# A greasy groove with charged edges: designing a binder for the ribonuclease 3 domain

The target is the RNase III domain of ribonuclease 3 from *Corynebacterium glutamicum*, an enzyme family that cuts double-stranded RNA. Everything below, structures and outcomes alike, was computed; nothing was measured in an assay.

Target sequence: VDHQPLLDHLGVDIQRDLLVLALTHRSFANENGMLPNNERLEFLGDAVLGLSVANKLYEQYPSSPESDVSKMRASIVSRYGLADIAREIDLGNHILLGKGELLTEGRSKDSILADTTEALFGAIFRQHG

Starting binder, 80 residues: SRSRSSRRRELAAAAEIVREFRRGGSGDPIDLLLARLLKVVVKRRLDDDDDDDEDDVKDLQMLMNLLDDIIEEMLAAASQ

The predicted pose of the binder on its target:
Amino acid sequence: VDHQPLLDHLGVDIQRDLLVLALTHRSFANENGMLPNNERLEFLGDAVLGLSVANKLYEQYPSSPESDVSKMRASIVSRYGLADIAREIDLGNHILLGKGELLTEGRSKDSILADTTEALFGAIFRQHG
Amino acid sequence: SRSRSSRRRELAAAAEIVREFRRGGSGDPIDLLLARLLKVVVKRRLDDDDDDDEDDVKDLQMLMNLLDDIIEEMLAAASQ
């Protein structure tokens, strides 16, 4: 699959090896010689996303109590929202999935879409800085 | 209810973040993804609203249009 449309949606270039790693679900990696998978990038991306949103809220609401800022962050960052971003950028068609996941419609599962979106955040942070 | 008031406050906060994106830097890949995430939040709120408050619907629609403009501007800047 040509990944350029995905990169165009993201508005960023990602080195091919790092992009493919971010798109590699555990089910695909396990079926293909125990390749590295995207779970560590997902872990990093979760932290990057949280920091980025928190920093923007901190800058924008210097007089707001922490409880309001925390609710704002929770509203912006959710598994639900991450899966919807994935659908907006057609991420499901780029994810490398094992045959079992493909048979159970893994390309449209909220959990897989959200986790892969976080892995993309992680990949961008690793390359960009 | 308090839930509705809390949701209105959350949408107002999202609008303020969107205004910062318009004034702030462009081409930052993280900011573009955050703008898309905000669009998803607003769109979900608009789709889930059952028309109890027409002013909220108008505000959400205006915010959607603004986010579309901002995302397009960021994408154009990123391609340069």

The site poses a mixed problem. Leu10, Ile85, Ile89, Leu120, Phe121 and Ile124 of the target offer oily surface that should reward well-fitted nonpolar side chains. Around them stand charged residues, among them Lys56, Glu59, Lys71, Asp84 and Glu88, which penalize a poorly matched partner. A binder must cover the first without offending the second. The starting binder had three helices but no confidently predicted placement on the target, so its contacts could not be read. Each step below was compared with the incumbent, the best design up to that point.

## Asp28 to Glu, Lys39 to Arg, Val41 to Ile

Predicted binding after glutamate in place of Asp28, arginine in place of Lys39 and isoleucine in place of Val41 was about the same. The incumbent stayed. Residue 28 lies in a loop, the others in helix 2. All three mutations conserved charge or oiliness, which may be why little changed; no reliable contacts were available to test that.

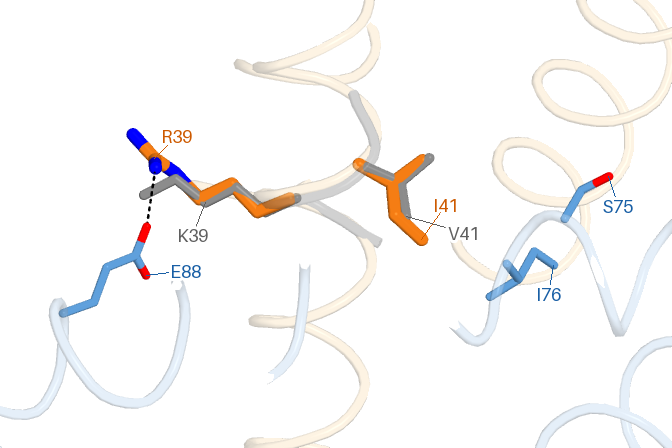
Isoleucine in place of Val41 and arginine in place of Lys39, near target Ser75, Ile76 and Glu88; old side chains are gray, new ones orange and target residues blue. Only one of the repeated predictions is pictured each time, with dashes for its possible hydrogen bonds; the description keeps to bonds found in a majority of the models.

## Asp28 to Glu, Arg36 to Ala

The variant with glutamate in place of Asp28 and alanine in place of Arg36, scored against the target, showed a loss in predicted affinity. Neither mutation was kept. Alanine removed a long, positively charged side chain from helix 2. The Asp28 mutation had also been present in the previous, neutral step, which casts some suspicion on Arg36 but does not prove its role.

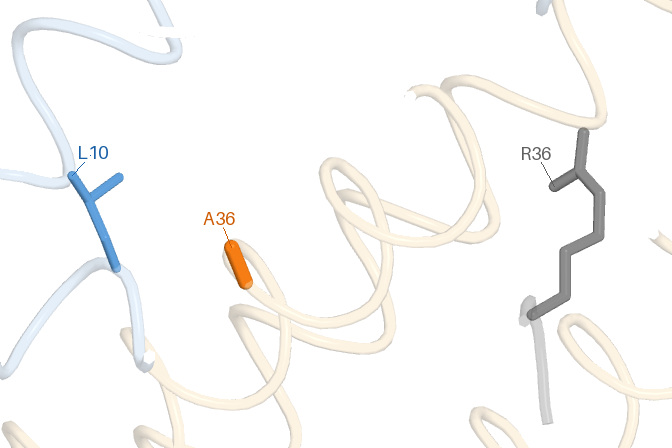
Alanine in place of Arg36, with target Leu10; the old binder is laid onto the new pose.

## Pro29 to Leu, Ile30 to Asn, Leu34 to Asn

Leucine in place of Pro29, with asparagine in place of both Ile30 and Leu34, made predicted binding weaker. The incumbent was retained. All three positions are in helix 2, where two oily side chains had become polar. That would be a poor exchange if they faced the groove, though the uncertain placement left this an inference.

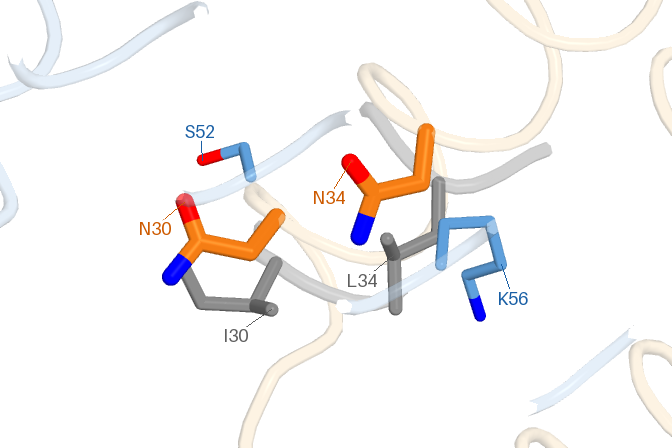
Asparagine in place of Leu34 and Ile30, with target Ser52 and Lys56; the old binder is laid onto the new pose.

## Arg9 to Trp, Val40 to Pro

The binder with tryptophan in place of Arg9, in helix 1, and proline in place of Val40, in helix 2, roughly matched the incumbent in predicted binding. Neither mutation went forward. Proline usually disturbs a helix, so the neutral result was surprising, and without a dependable pose the contacts could not explain it.

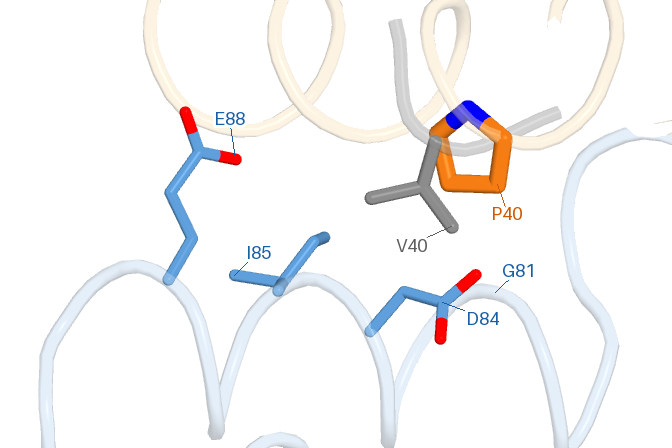
Proline in place of Val40, near target Gly81, Asp84, Ile85 and Glu88.

## Arg9 to Gln, Glu10 to Leu

Predicted binding after glutamine in place of Arg9 and leucine in place of Glu10 was about the same, and the incumbent stood. These neighbors in helix 1 had each lost a charge, one positive and one negative. No trustworthy contact showed whether either charge had mattered.

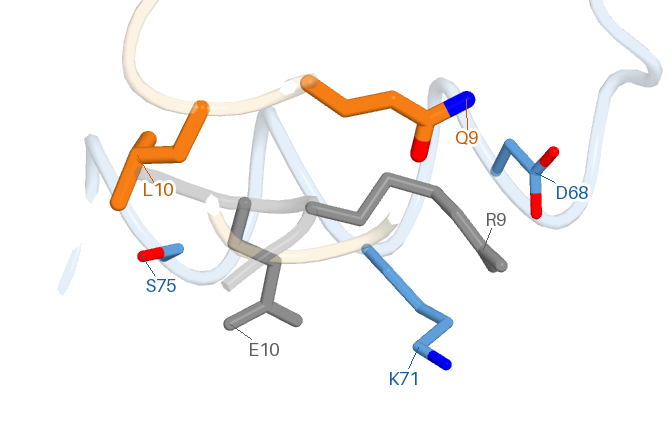
Glutamine in place of Arg9 and leucine in place of Glu10, near target Asp68, Lys71 and Ser75.

## Asp31 to Glu, Arg36 to Met

The variant with glutamate in place of Asp31 and methionine in place of Arg36, scored against the target, showed essentially no change in predicted affinity. It was not adopted. Both residues are in helix 2. Glutamate kept the negative charge, while methionine gave up a positive one but remained long, unlike the alanine tried there earlier.

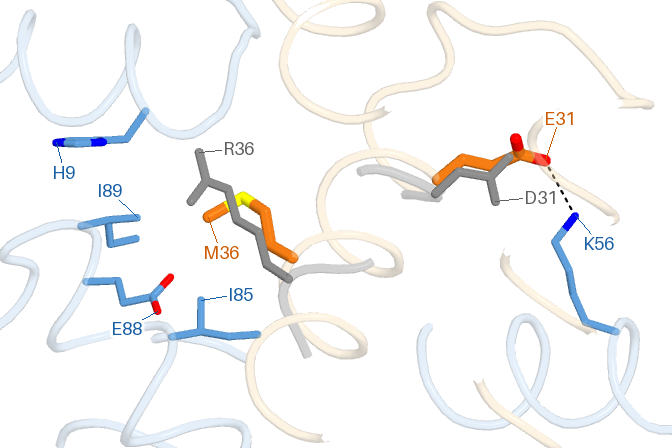
Methionine in place of Arg36 and glutamate in place of Asp31, near target His9, Lys56, Ile85, Glu88 and Ile89.

## Glu10 to Gln, Glu20 to Lys, Ala78 to Ile

Glutamine in place of Glu10, lysine in place of Glu20 and isoleucine in place of Ala78 made predicted binding weaker. The incumbent remained. The first two mutations removed negative charge from helix 1, and the second reversed it; the third enlarged a side chain in helix 3. The pose was too uncertain to divide the blame.

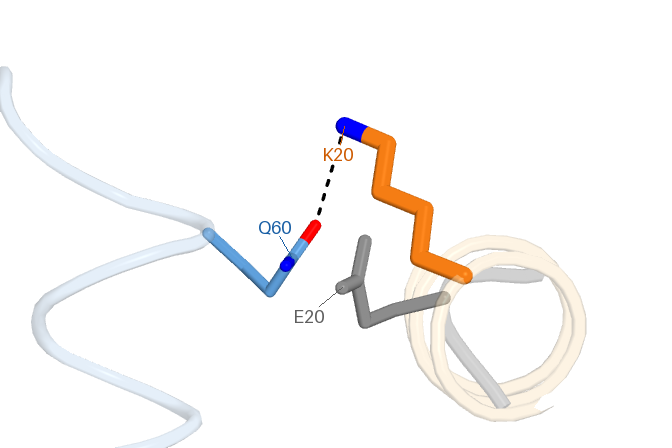
Lysine in place of Glu20, near target Gln60.

## Pro29 to Ala, Ile30 to Val, Leu37 to Tyr

The binder with alanine in place of Pro29, valine in place of Ile30 and tyrosine in place of Leu37 was predicted to outbind the incumbent by a wide margin. All three helix 2 mutations were carried forward.

The interface could now be read. Ala29 touched target Val12 and His128, and Val30 lay against Val48, Phe121 and Phe125. Tyr37 rested on Ile76, Gly81, Leu82 and Ile85, while its side chain hydrogen-bonded to the backbone of Ile76 and Ser78. Tyrosine probably suited this spot because it pairs an oily ring with a polar hydroxyl, but the gain belonged to the three mutations together.

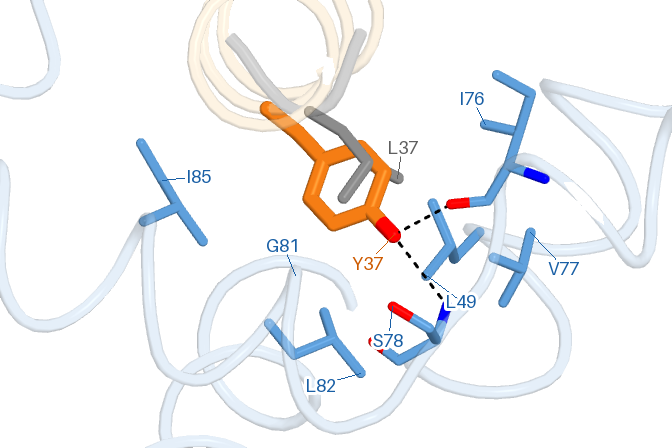
Tyrosine in place of Leu37, with target Leu49, Ile76, Val77, Ser78, Gly81, Leu82 and Ile85.

## Ala14 to Met, Leu33 to Trp, Val40 to Phe

Predicted binding after methionine in place of Ala14, tryptophan in place of Leu33 and phenylalanine in place of Val40 was much weaker, and the confident placement vanished. The incumbent held. In it, Ala14 only grazed target Ile76, Leu33 nestled among Leu120, Phe121 and Ile124, and Val40 covered Asp84, Ile85 and Glu88. Three larger side chains at once may have been more than the contact surface could accommodate.

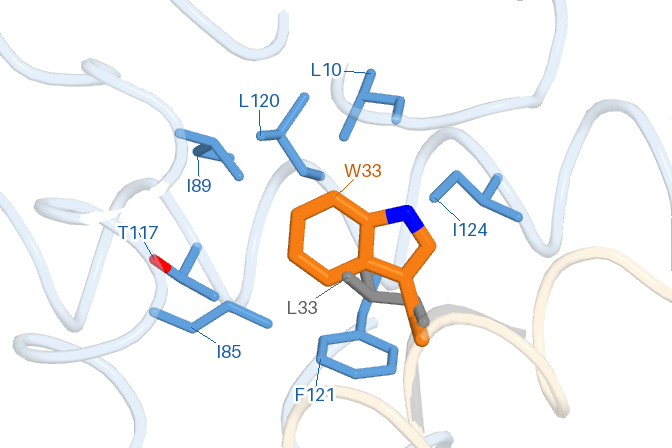
Tryptophan in place of Leu33, with target Leu10, Ile85, Ile89, Thr117, Leu120, Phe121 and Ile124.

## Arg19 to Pro, Val40 to Arg

The variant with proline in place of Arg19 and arginine in place of Val40, scored against the target, showed a large loss in predicted affinity. Both mutations were dropped. Arg19 had made only slight contact with target Gln60, whereas Val40 sat against Asp84, Ile85 and Glu88. Arginine might have been expected to welcome those two acids, yet no reliable pose survived. Proline within helix 1 is a plausible culprit, though not an isolated one.

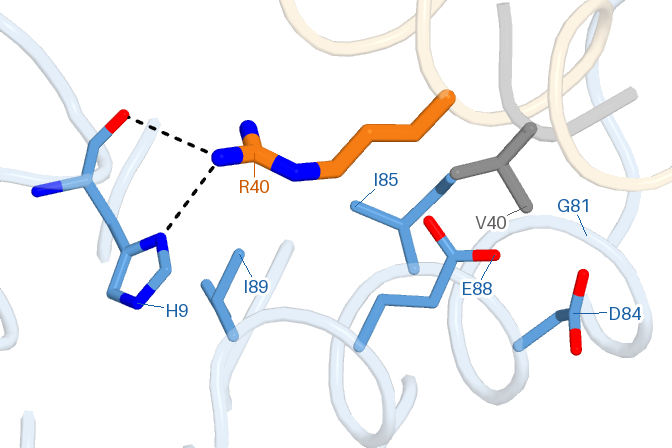
Arginine in place of Val40, near target His9, Gly81, Asp84, Ile85, Glu88 and Ile89.

## Ile17 to Pro, Asp31 to Gln

Proline in place of Ile17 and glutamine in place of Asp31 made predicted binding much weaker. The incumbent was unchanged. Its Ile17, in helix 1, lay over target Lys56 and Leu57, and its Asp31, in helix 2, formed a salt bridge with Lys56. Glutamine has no charge with which to keep that bridge, and proline is a poor helix residue; either could have contributed to losing the pose.

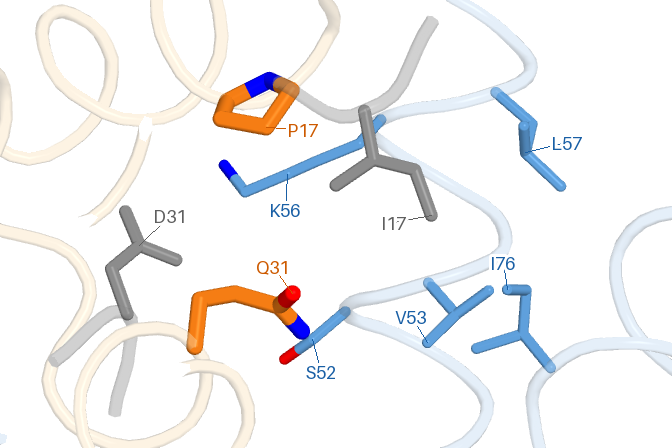
Proline in place of Ile17 and glutamine in place of Asp31, with target Ser52, Val53, Lys56, Leu57 and Ile76; the variant is laid onto the earlier design's pose.

## Glu16 to Ala, Leu33 to Phe

The binder with alanine in place of Glu16 and phenylalanine in place of Leu33 was predicted to outbind the incumbent by far. Both mutations were carried forward.

Leu33 had met target Leu120, Phe121 and Ile124. Phe33 kept those contacts and added Leu10, Ile85, Ile89 and Thr117, as might be expected of a larger, aromatic side chain in an oily pocket. In helix 1, Glu16 had touched Gln60; Ala16 touched Gln60 and Tyr61. Nearby, the backbone of Ala12 gained a hydrogen bond to Tyr61, and Ile17 exchanged Leu57 for Val53 and Ile76. The two mutations were not separated, so neither can claim the gain.

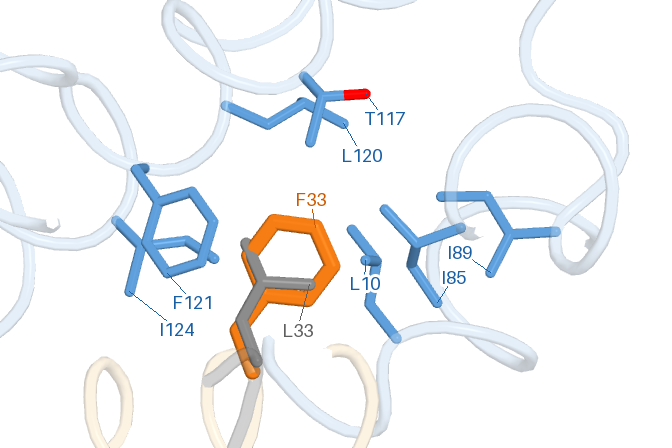
Phenylalanine in place of Leu33, with target Leu10, Ile85, Ile89, Thr117, Leu120, Phe121 and Ile124.

## Arg9 to Glu, Ala13 to Leu, Asp28 to Gln

Predicted binding after glutamate in place of Arg9, leucine in place of Ala13 and glutamine in place of Asp28 was much weaker. The incumbent survived. Its Arg9 lay along target Lys71 and Met72 despite sharing Lys71's charge; Glu9, with the opposite charge, made no steady contact. Leu13 kept Met72 and Ile76 and added Leu57 and Tyr61, but Ile17 lost Val53 and Ile76, and Ala12 lost its hydrogen bond. The bulkier leucine may have displaced its neighbors. Asp28 had barely met Gly129, and Gln28 did not.

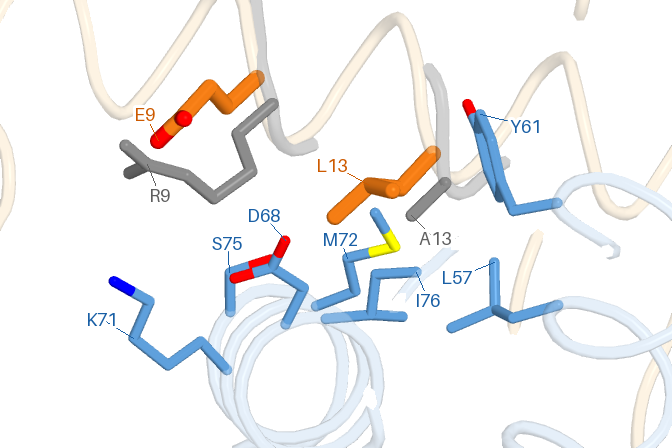
Leucine in place of Ala13 and glutamate in place of Arg9, with target Leu57, Tyr61, Asp68, Lys71, Met72, Ser75 and Ile76.

## Glu10 to Arg, Ile17 to Val

The variant with arginine in place of Glu10 and valine in place of Ile17, scored against the target, showed a large loss in predicted affinity. Neither mutation was kept. Arg10 improved on Glu10's faint contact, its side chain hydrogen-bonding to the backbone of target Ser75. Val17, however, retained only Lys56, where Ile17 had also covered Val53 and Ile76. The smaller side chain probably filled the space less well.

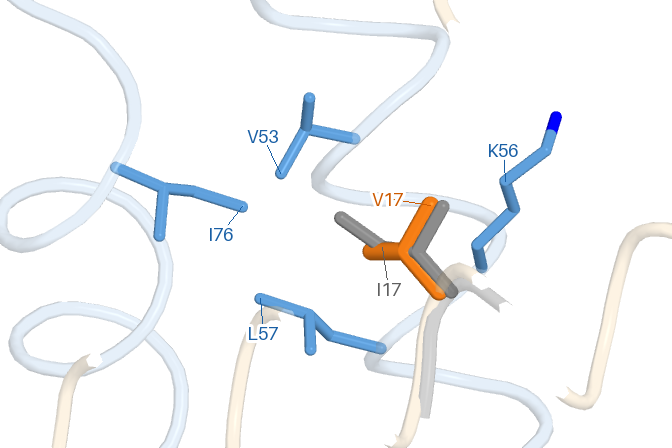
Valine in place of Ile17, with target Val53, Lys56, Leu57 and Ile76.

## Arg9 to Glu, Ala16 to Asp, Leu34 to Phe

Glutamate in place of Arg9, aspartate in place of Ala16 and phenylalanine in place of Leu34 made predicted binding much weaker, with no dependable pose left. The incumbent stayed. There, Ala16 touched target Gln60 and Tyr61, and Leu34, in helix 2, lay against Val53 and Lys56. The added bulk at 34 may have fitted badly, but the charge changes in helix 1 are equally open to suspicion.

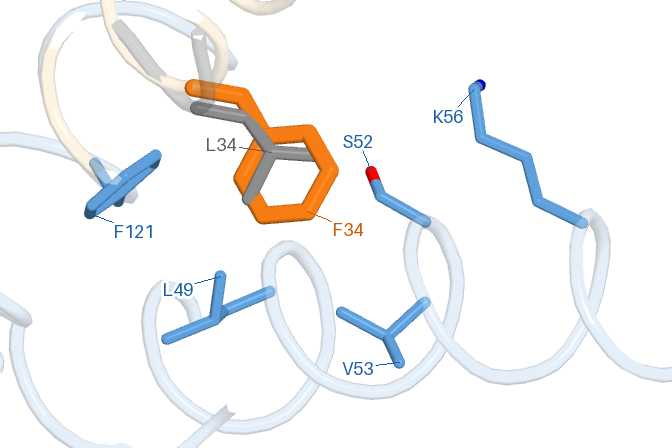
Phenylalanine in place of Leu34, with target Leu49, Ser52, Val53, Lys56 and Phe121.

## Arg2 to Met, Arg19 to Ala

The binder with methionine in place of Arg2 and alanine in place of Arg19 about matched the incumbent in predicted binding, and was not adopted. Residue 2, in the leading loop, had no steady contact before or after. Arg19 had hydrogen-bonded to target Gln60 and Tyr61; Ala19 kept only a touch on Gln60. Those polar contacts, probably exposed to water, seemed to add little.

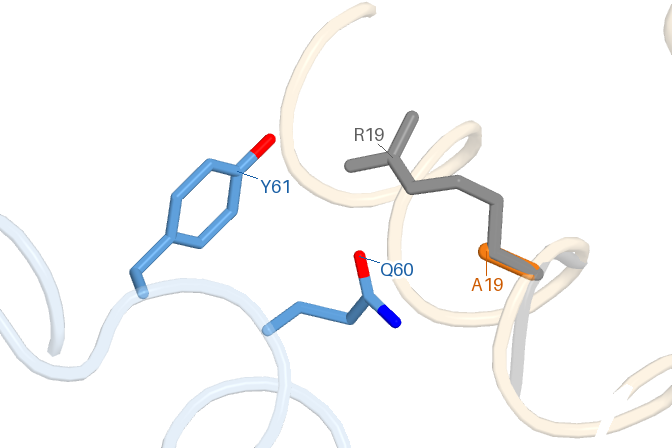
Alanine in place of Arg19, with target Gln60 and Tyr61.

## Asp31 to Gln, Leu38 to Phe

Predicted binding after glutamine in place of Asp31 and phenylalanine in place of Leu38 was much weaker, so the incumbent prevailed. Gln31 lost the salt bridge and only brushed target Lys56, as expected of an uncharged side chain. Phe38 kept Ile76 and added Val53, but Ile17 lost Val53 and Arg19 lost its contacts with Gln60. A larger oily contact did not compensate for these changes.

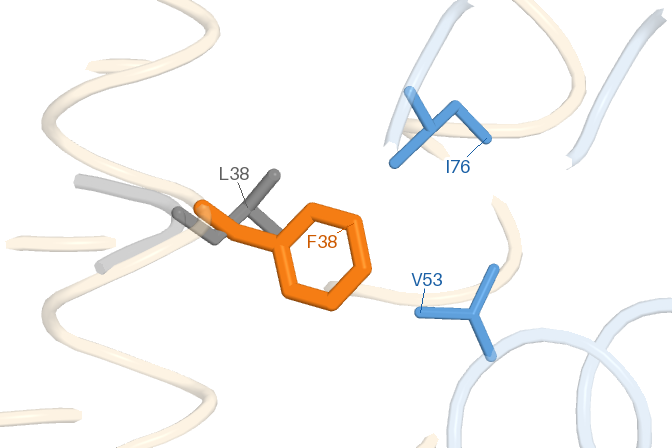
Phenylalanine in place of Leu38, with target Val53 and Ile76.

## The final design

The best design carried five mutations from the start: Ala16, Ala29, Val30, Phe33 and Tyr37. It was predicted to bind far better than the starting binder, with a confident interface.

Final binder sequence: SRSRSSRRRELAAAAAIVREFRRGGSGDAVDLFLARYLKVVVKRRLDDDDDDDEDDVKDLQMLMNLLDDIIEEMLAAASQ

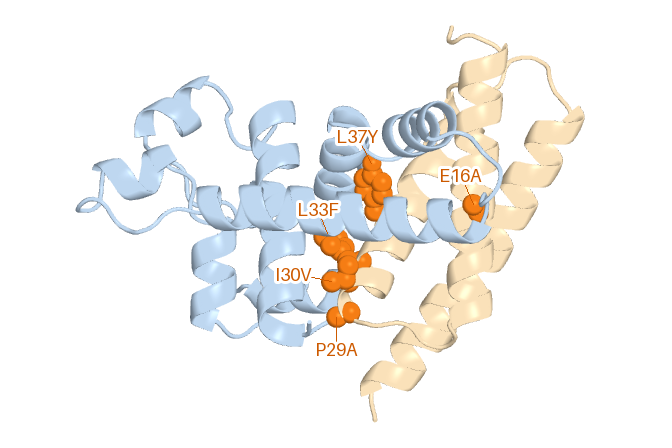
The whole final complex, with the target pale blue, the binder pale orange and the side chains that differ from the start shown as orange spheres.

## What this target wants from a binder

The predictions favor a helix 2 that carries most of the interface. Position 33 wants an aromatic side chain of phenylalanine's size for the pocket around target Leu120 and Ile124; tryptophan fared badly, though in company. Position 37 suits tyrosine, which can cover Ile85 and still hydrogen-bond to the backbone of Ile76 and Ser78. Small or medium nonpolar residues belong at 29, 30, 34 and 40. Position 31 should keep an acid facing Lys56: both designs with glutamine there were much weaker, each alongside another mutation.

Helix 1 needs a closer, smaller fit. Isoleucine is favored at 17 and alanine at 13 and 16, while position 19 appears tolerant of alanine. Glutamate at 9 is best avoided, despite nearby Lys71, since both designs carrying it fell far behind.

More generally, the predictions warn against proline inside the contacting helices once a pose is established, and against adding bulk merely to gain contacts. Most mutations were tested in groups, so these preferences are leads to separate one at a time, not settled rules.